# Reviewing a minibinder against a DUF3800 domain-containing protein

The starting design is a 73-residue helical minibinder, and its target is a DUF3800 domain-containing protein from an Actinomycetota bacterium.

Target: MPSHVYLDESIRTTYLIVMILIGDKNLARTRKSVRNFAKKNRKNLHMFHATPGFKNKVLNEVMGYDYEIVIIEDLNFRYRKYLSRQICLRSAFEYAAQMDVDRIVLDRSSSQEKDLITYKKSSRKFPSLPENLHHIASRQEPLLWLPDIFAWSYGAGGLWREKIDHKISHIIRV

Starting binder: MSEADLDLLEMIEILKDAEEDPELSEEDKEELRAVREFLERVAKSLSQEEKERFIKIFGPLFYEWLLRRFSGR

Backbone model:
């Protein structure tokens, strides 16, 4: 049963929110594993700048962890540029409510006030949502590196998407 | 905070975000700012019933205007 959700966006031709849903029993182990992997390789795990070989090494590592991946995708991003984040977040919060999670974490960004308003509206509609939405800088929370990695891989398409396909439990198109 | 208050704050935050888009002309940003300042006055000055009526009429018009005027190509 997942208890925490870690979210990140990615923008290419479409708008993506990637949800990583992790159970209580796996939180500390997963956080330690991803932190130790980054330390052992003496690199941040930013996929955009990584070599193809290191990209594969990162994916091979994180694909072995125990969590659920959900993709929220707005195919109409170019028609609603200023609205896509809210639309995708509403869907992500609805899913999180259905899963009865205890904590939802977003990467810190300039849109925090807009996110908080969206969350308040969602919380009225779905009372099971946790009381607070958390914005945390990714350098302080290694679990936020996971949605960034999968957002890149999904957005890149081709063999990179194929590598992660079997771990994605749900794709929700808004 | 009421649903109408949240709807107004949401529109205001959308406009604040759009005003920061470097791809917009200064003229476009002035238009966005004028609408945002109007909404801020609505949020401060109208009664709860007045806000609810305002949102019922203006809400769909706001989103239609935003999409038609400032959407992508």
């Amino acid at each position: 049963m997942p208890s925490h959700v870690y979210l990140d966006e990615s923008i290419r031709t479409t708008y993506l929110i990637v949800m990583i849903l992790i159970g209580d029993k796996n939180l500390a182990r997963t956080r330690k594993s991803v932190r130790n992997f980054a330390k052992k390789n003496r690199k941040n795990l930013h996929m955009f700048h990584a070599t193809p070989g290191f990209k594969n090494k990162v994916l091979n590592e994180v694909m072995g962890y125990d969590y659920e991946i959900v993709i929220i995708e707005d195919l109409n991003f170019r028609y609603r540029k200023y609205l896509s984040r809210q639309i995708c977040l509403r869907s992500a919060f609805e899913y999180a409510a259905q899963m009865d999670v205890d904590r939802i974490v977003l990467d810190r960004s300039s849109s925090q006030e807009k996110d908080l308003i969206t969350y308040k509206k969602s919380s009225r509609k779905f009372p099971s949502l946790p009381e607070n939405l958390h914005h945390i800088a990714s350098r302080q929370e290694p679990l936020l590196w996971l949605p960034d990695i999968f957002a890149w891989s999904y957005g890149a398409g081709g063999l990179w998407r194929e590598k992660i396909d079997h771990k994605i439990s749900h794709i929700i198109r808004v | 905070m009421s649903e109408a208050d949240l709807d107004l704050l949401e529109m205001i935050e959308i406009l604040k975000d759009a005003e920061e888009d470097p791809e917009l002309s200064e003229e476009d940003k002035e238009e966005l700012r004028a609408v945002r300042e109007f909404l801020e006055r609505v949020a401060k000055s109208l009664s709860q019933e007045e806000k609810e009526r305002f949102i019922k009429i203006f809400g769909p018009l706001f989103y239609e205007w935003l999409l038609r005027r400032f959407s992508g190509r």

Every structure and outcome here is a computational prediction, without experimental confirmation.

The binder's first helix lies along a lysine-rich target helix running from E113 to R124. The following loop, the third helix and the tail meet a second target patch, from R78 to Q86. Residues numbered 73 or below are the binder's throughout, and higher numbers are the target's. Each variant is compared with its parent, the best design so far.

## M1→E and E10→L

Binder M1 makes a backbone hydrogen bond to target R124. E10 hydrogen-bonds to Q86, touches I117 and forms salt bridges with R90 and K121. With both mutations, the binder is predicted to grip the target better, and this variant becomes the parent.

E1 keeps the backbone bond and adds a salt bridge to K120. L10 trades the polar contacts for packing against K114 and I117, while binder E3 picks up K121. Either the added charge pair or the nonpolar packing could explain the gain.

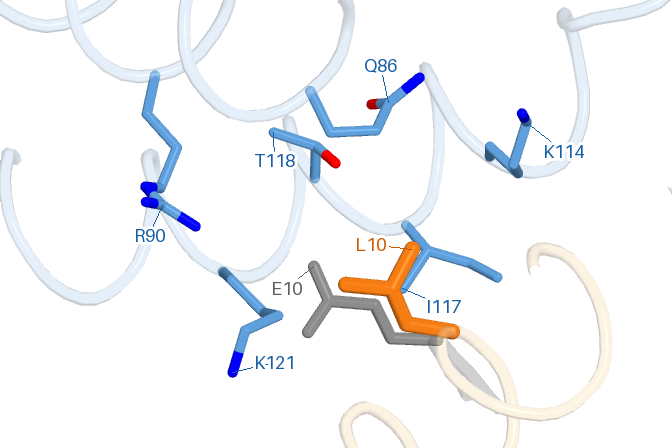
E10→L near target Q86, K114, I117 and K121, with the old side chain gray, the new one orange and target residues blue. Only one of the repeated predictions is pictured each time, with dashes for its possible hydrogen bonds; some don't hold up in repeat predictions, and the text doesn't count them.

## L10→W and S71→D

L10 rests on target K114 and I117, and S71 lies against Y79, hydrogen-bonding to its backbone. The variant is predicted to associate far less readily than the parent and is dropped.

W10 reaches Q86 and T118 but leaves K114. D71 spreads along Y79 to Y82, bonding to the K81 backbone. Despite the wider contact, the indole may be too bulky or the aspartate costly to bury.

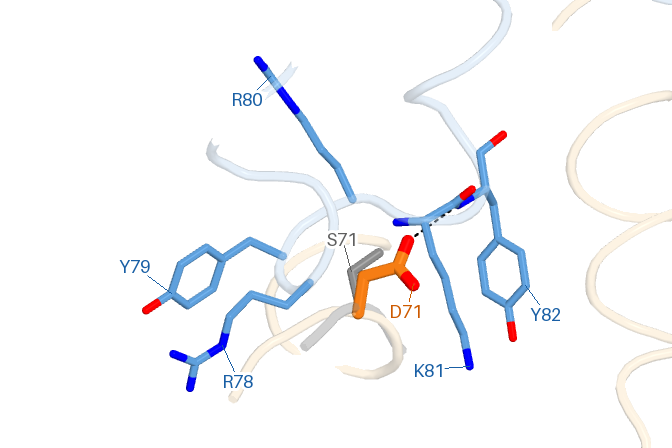
S71→D beside the target stretch from R78 to Y82.

## E13→V and L24→Y

E13 lies against target E113, K114 and I117, while L24 only grazes Y82. When these mutations enter the parent, predicted binding weakens, so neither is kept.

V13 has the same neighbours and Y24 settles on Y82, but binder I14 loses L83. Valine's poor helix propensity could contribute, though the tyrosine may equally be responsible.

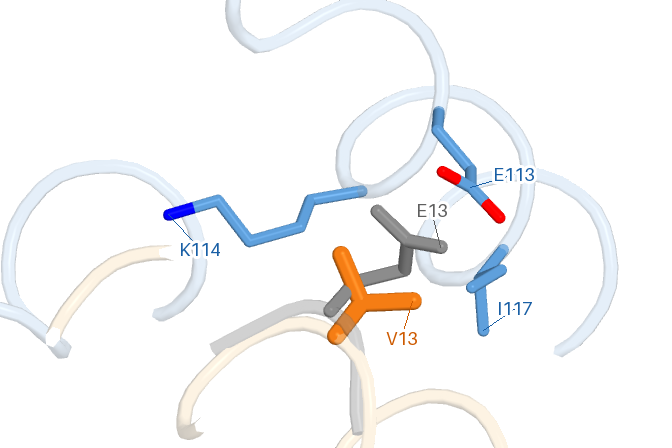
E13→V with target E113, K114 and I117.

## E3→M and L67→Q

E3 forms salt bridges with target K121 and R124, and L67 sits against R80 and L83. When you put in both mutations, predicted affinity rises, and the pair is carried forward.

M3 lies along K121 and R124, whose long carbon stems can accept nonpolar packing. Q67 keeps the leucine's partners and may better suit the polar surroundings of R80. Their contributions cannot be separated.

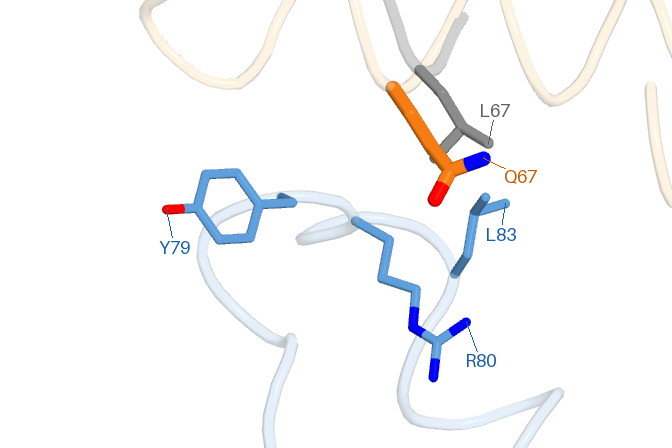
L67→Q with target Y79, R80 and L83.

## E13→L

E13 touches target K114 and I117, and its negative charge sits close to that of E113. The bottom line is improved predicted binding, and L13 joins the parent.

The leucine packs against E113 and K114. It probably helps by relieving charge repulsion with a side chain that also favors a helix.

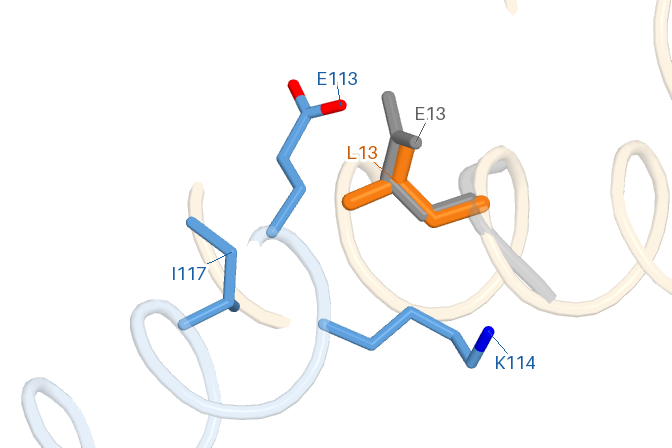
E13→L with target E113, K114 and I117.

## E1→Y and L10→Y

E1 pairs with target K120 and bonds to R124 through its backbone, while L10 covers K114 and I117. With two tyrosines, the modelled grip is far worse, and the parent stays.

Y1 retains only the backbone bond, and Y10 adds contact with Q86. The lost salt bridge may matter, as may crowding at position 10, where tryptophan also accompanied a large drop.

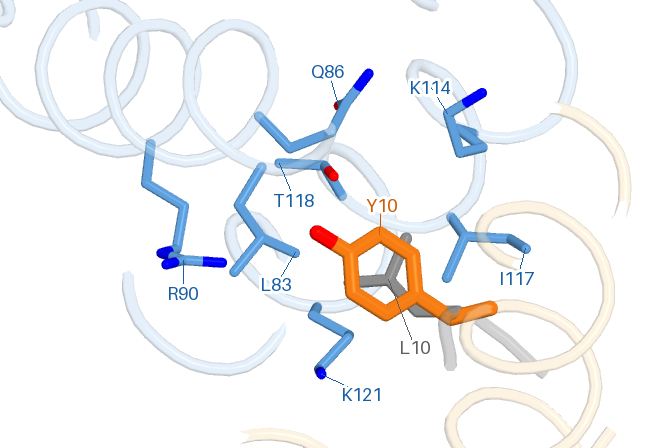
L10→Y among target Q86, K114, I117 and K121.

## L13→M

L13 sits against target E113 and K114. The methionine variant is expected to associate less readily, so leucine remains.

M13 keeps both partners and also reaches I117, so the contacts do not explain the loss. Its more flexible chain may cost more to hold in place.

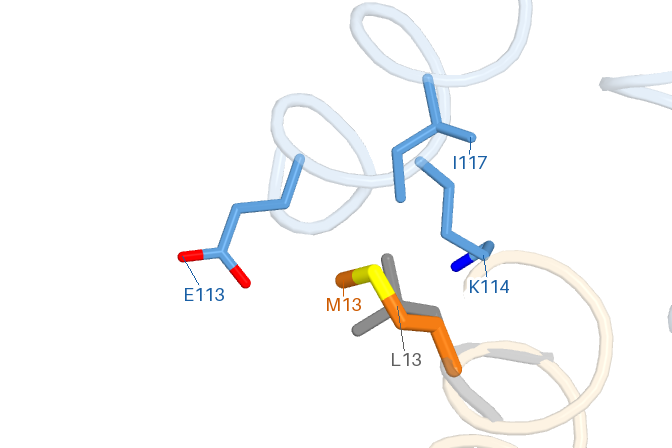
L13→M with target E113, K114 and I117.

## M3→Q and I14→Y

M3 lies along target K121 and R124, and I14 touches L83. Introducing this pair weakens predicted binding, and it is set aside.

Q3 makes only glancing contact. Y14 extends to Y82, Q86 and K114, while binder L66 loses L83. Thinner packing at position 3 or displacement by the ring could be the cause.

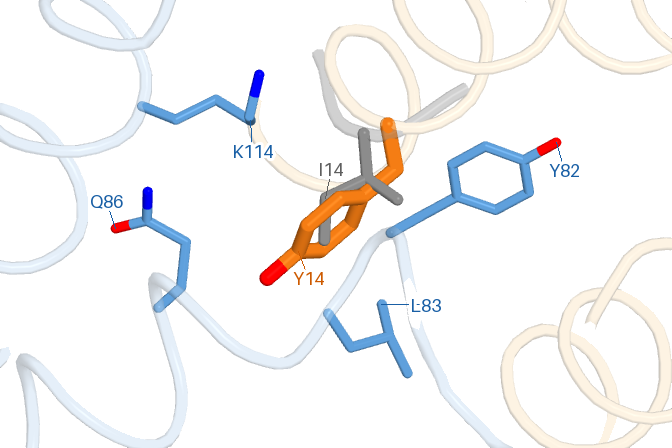
I14→Y among target Y82, L83, Q86 and K114.

## L6→R and L10→V

L6 nestles among target I117, K120 and K121, and L10 adjoins it on K114 and I117. Predicted affinity falls sharply, and the parent is retained.

The variant has no reliably modelled placement, so its contacts cannot be read. Plausibly, arginine is repelled by the lysines, or valine is too short to replace the leucine.

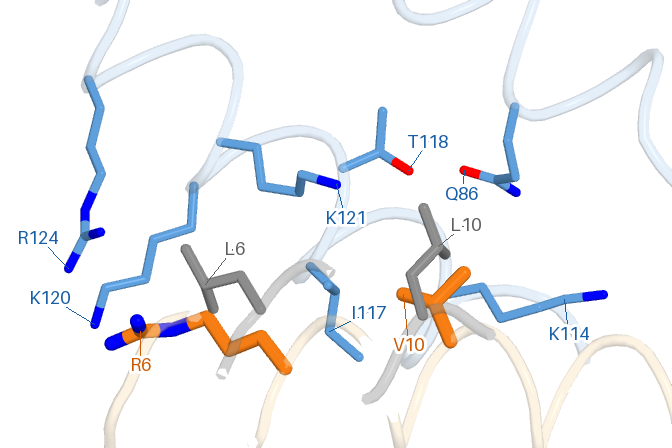
L6→R and L10→V with target K114, I117, K120 and K121.

## G72→N and R73→E

G72 shares a backbone hydrogen bond with target R78, which R73 merely brushes. Predicted binding is about the same, so the parent stands.

N72 finds no lasting partner, E73 touches Y79, and binder F70 meets Y82. The backbone bond appears either dispensable or offset by these contacts.

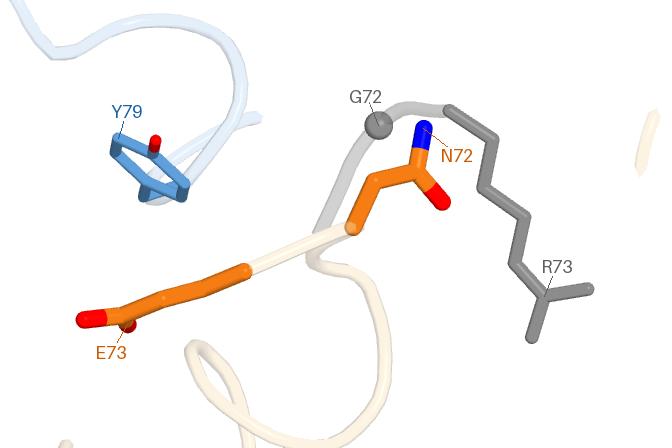
G72→N and R73→E near target Y79, with the old binder overlaid on the new pose.

## L6→F and D7→Q

L6 contacts target I117, K120 and K121, and D7 forms a salt bridge with K121. With these mutations, the binder is expected to grip far worse, and both are discarded.

F6 loses K121, Q7 scarcely reaches it, and binder E1 lets go of K120 and R124. The start of the helix seems to loosen, through the ring's shape, the missing charge or both.

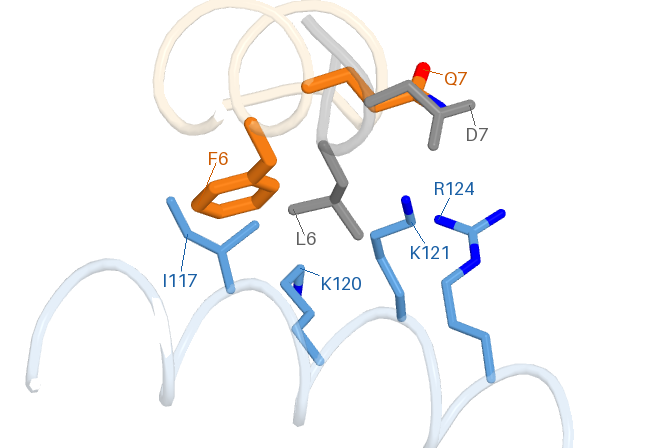
L6→F and D7→Q with target I117, K120, K121 and R124.

## L6→Q and I14→L

L6 rests among target I117, K120 and K121, and I14 lies on L83. This variant is predicted to associate far less readily and is not kept.

Q6 loses K121, and binder E1 again detaches. L14 adds K114, while Q67 leaves L83. The repeated loss at E1 suggests that L6 helps seat this end of the helix, although neither variant changes position 6 alone.

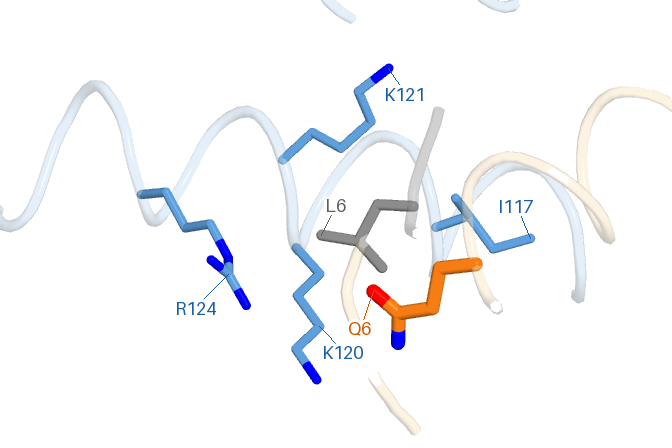
L6→Q with target I117, K120, K121 and R124.

## L13→E and L66→F

L13 touches target E113 and K114, while L66 covers Y82 and L83. With both introduced, computed binding is greatly weakened, and the leucines stay.

E13 brings back the like charge beside E113, reversing an earlier gain. F66 keeps the same partners, and any extra cost from its bulk is unresolved.

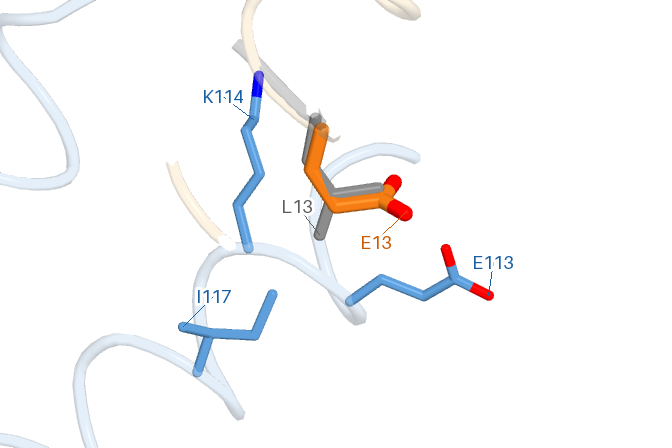
L13→E with target E113, K114 and I117.

## D7→Y and E23→Q

D7 and E23 form salt bridges with target K121 and K81, respectively. When you replace both, predicted affinity falls steeply, so the parent is unchanged.

Y7 leans on K121 and Q23 hydrogen-bonds to K81. Both lysines are still contacted, which suggests that the negative charge matters at one or both sites.

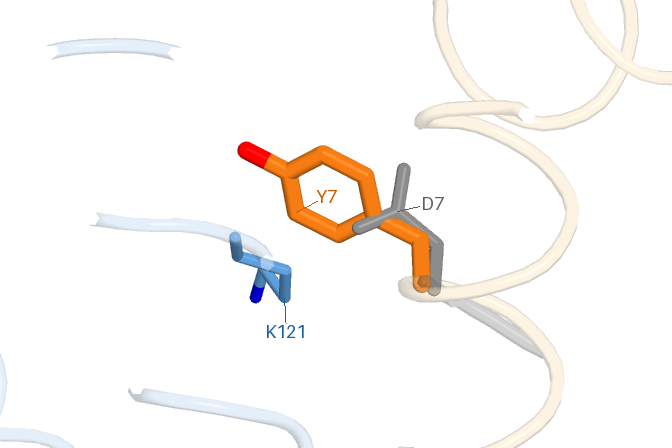
D7→Y beside target K121.

## D21→F and L66→K

D21 pairs with target K81 and hydrogen-bonds to Y82, while L66 rests on Y82 and L83. The result is much poorer predicted binding, and the variant is dropped.

F21 touches K81 and Y82 without the polar bonds. K66 moves to Y79, binder Q67 trades L83 for a backbone bond to Y79, and G72 loses R78. Removing an acid and adding a base both seem ill suited to this positively charged patch.

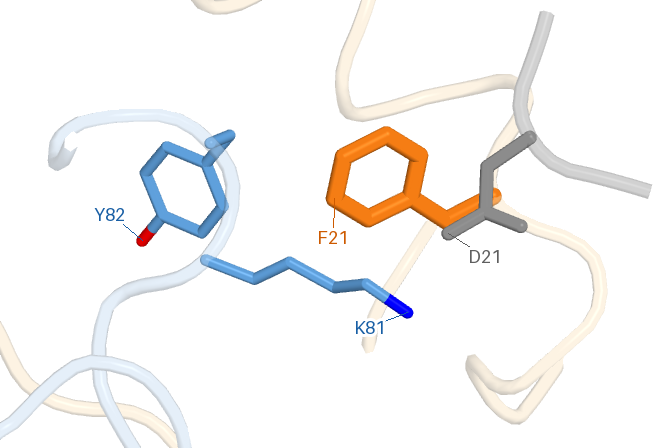
D21→F with target K81 and Y82.

## D7→K

D7 forms a salt bridge with target K121. With lysine there, the modelled grip is worse, and aspartate is retained.

K7 hardly contacts K121, as expected when attraction turns to repulsion. This single mutation supports a role for the salt bridge. The drop is smaller than in the paired variants at position 7, so their other mutations may have added to those losses.

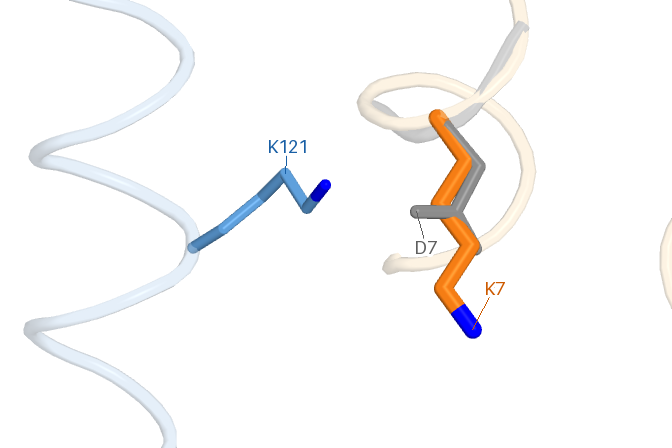
D7→K beside target K121.

## R73→Q

R73 makes only passing contact with target R78. The variant is predicted to associate about as readily as the parent, which remains in place.

Q73 has no consistent target partner, suggesting that the terminal side chain contributes little.

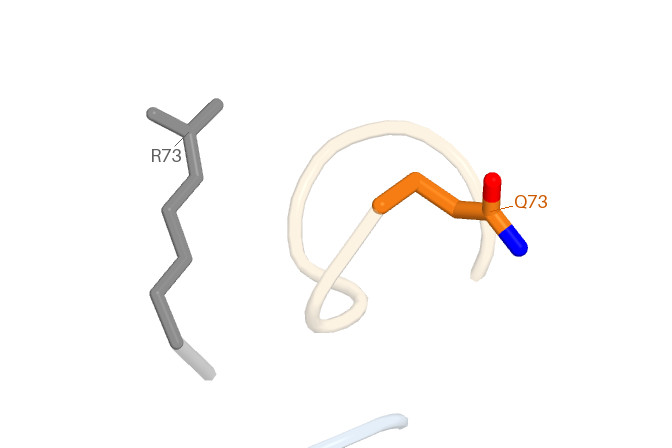
R73→Q, with the old binder overlaid on the new pose and no target residue close enough to draw.

## The resulting design

The best design carries M1→E, E3→M, E10→L, E13→L and L67→Q. It is predicted to bind far better than the start, with a confidently modelled interface.

Final binder: ESMADLDLLLMILILKDAEEDPELSEEDKEELRAVREFLERVAKSLSQEEKERFIKIFGPLFYEWLQRRFSGR

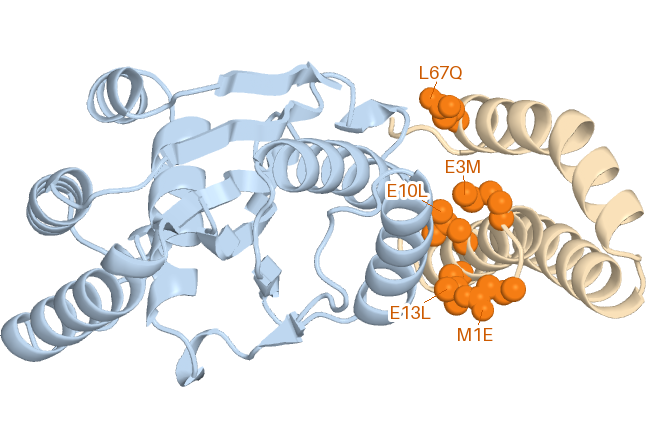
The final complex, with the target pale blue, the binder pale orange and side chains that differ from the start as orange spheres.

## What this target wants from a binder

Along the target helix, the predictions favor medium-sized nonpolar side chains against I117 and the stems of K114, K120, K121 and R124: leucine at binder positions 6, 10 and 13, and methionine at 3. Only position 13 is tested alone, and there leucine outperforms both glutamate and methionine.

They also favor acids facing the target's lysines, with E1 at K120, D7 at K121, and D21 and E23 at K81. The evidence is most direct for D7. D17 pairs with K114 but is never varied. Around target Y82 and L83, the preferred design keeps I14 and L66, with Q67 reaching R80. Positions 72 and 73 appear tolerant.

The predictions argue against an acid beside target E113 and a base facing K121. Less certainly, because the mutations come in pairs, they disfavor aromatic rings at binder positions 6, 10 and 14, even where a ring touches more of the target.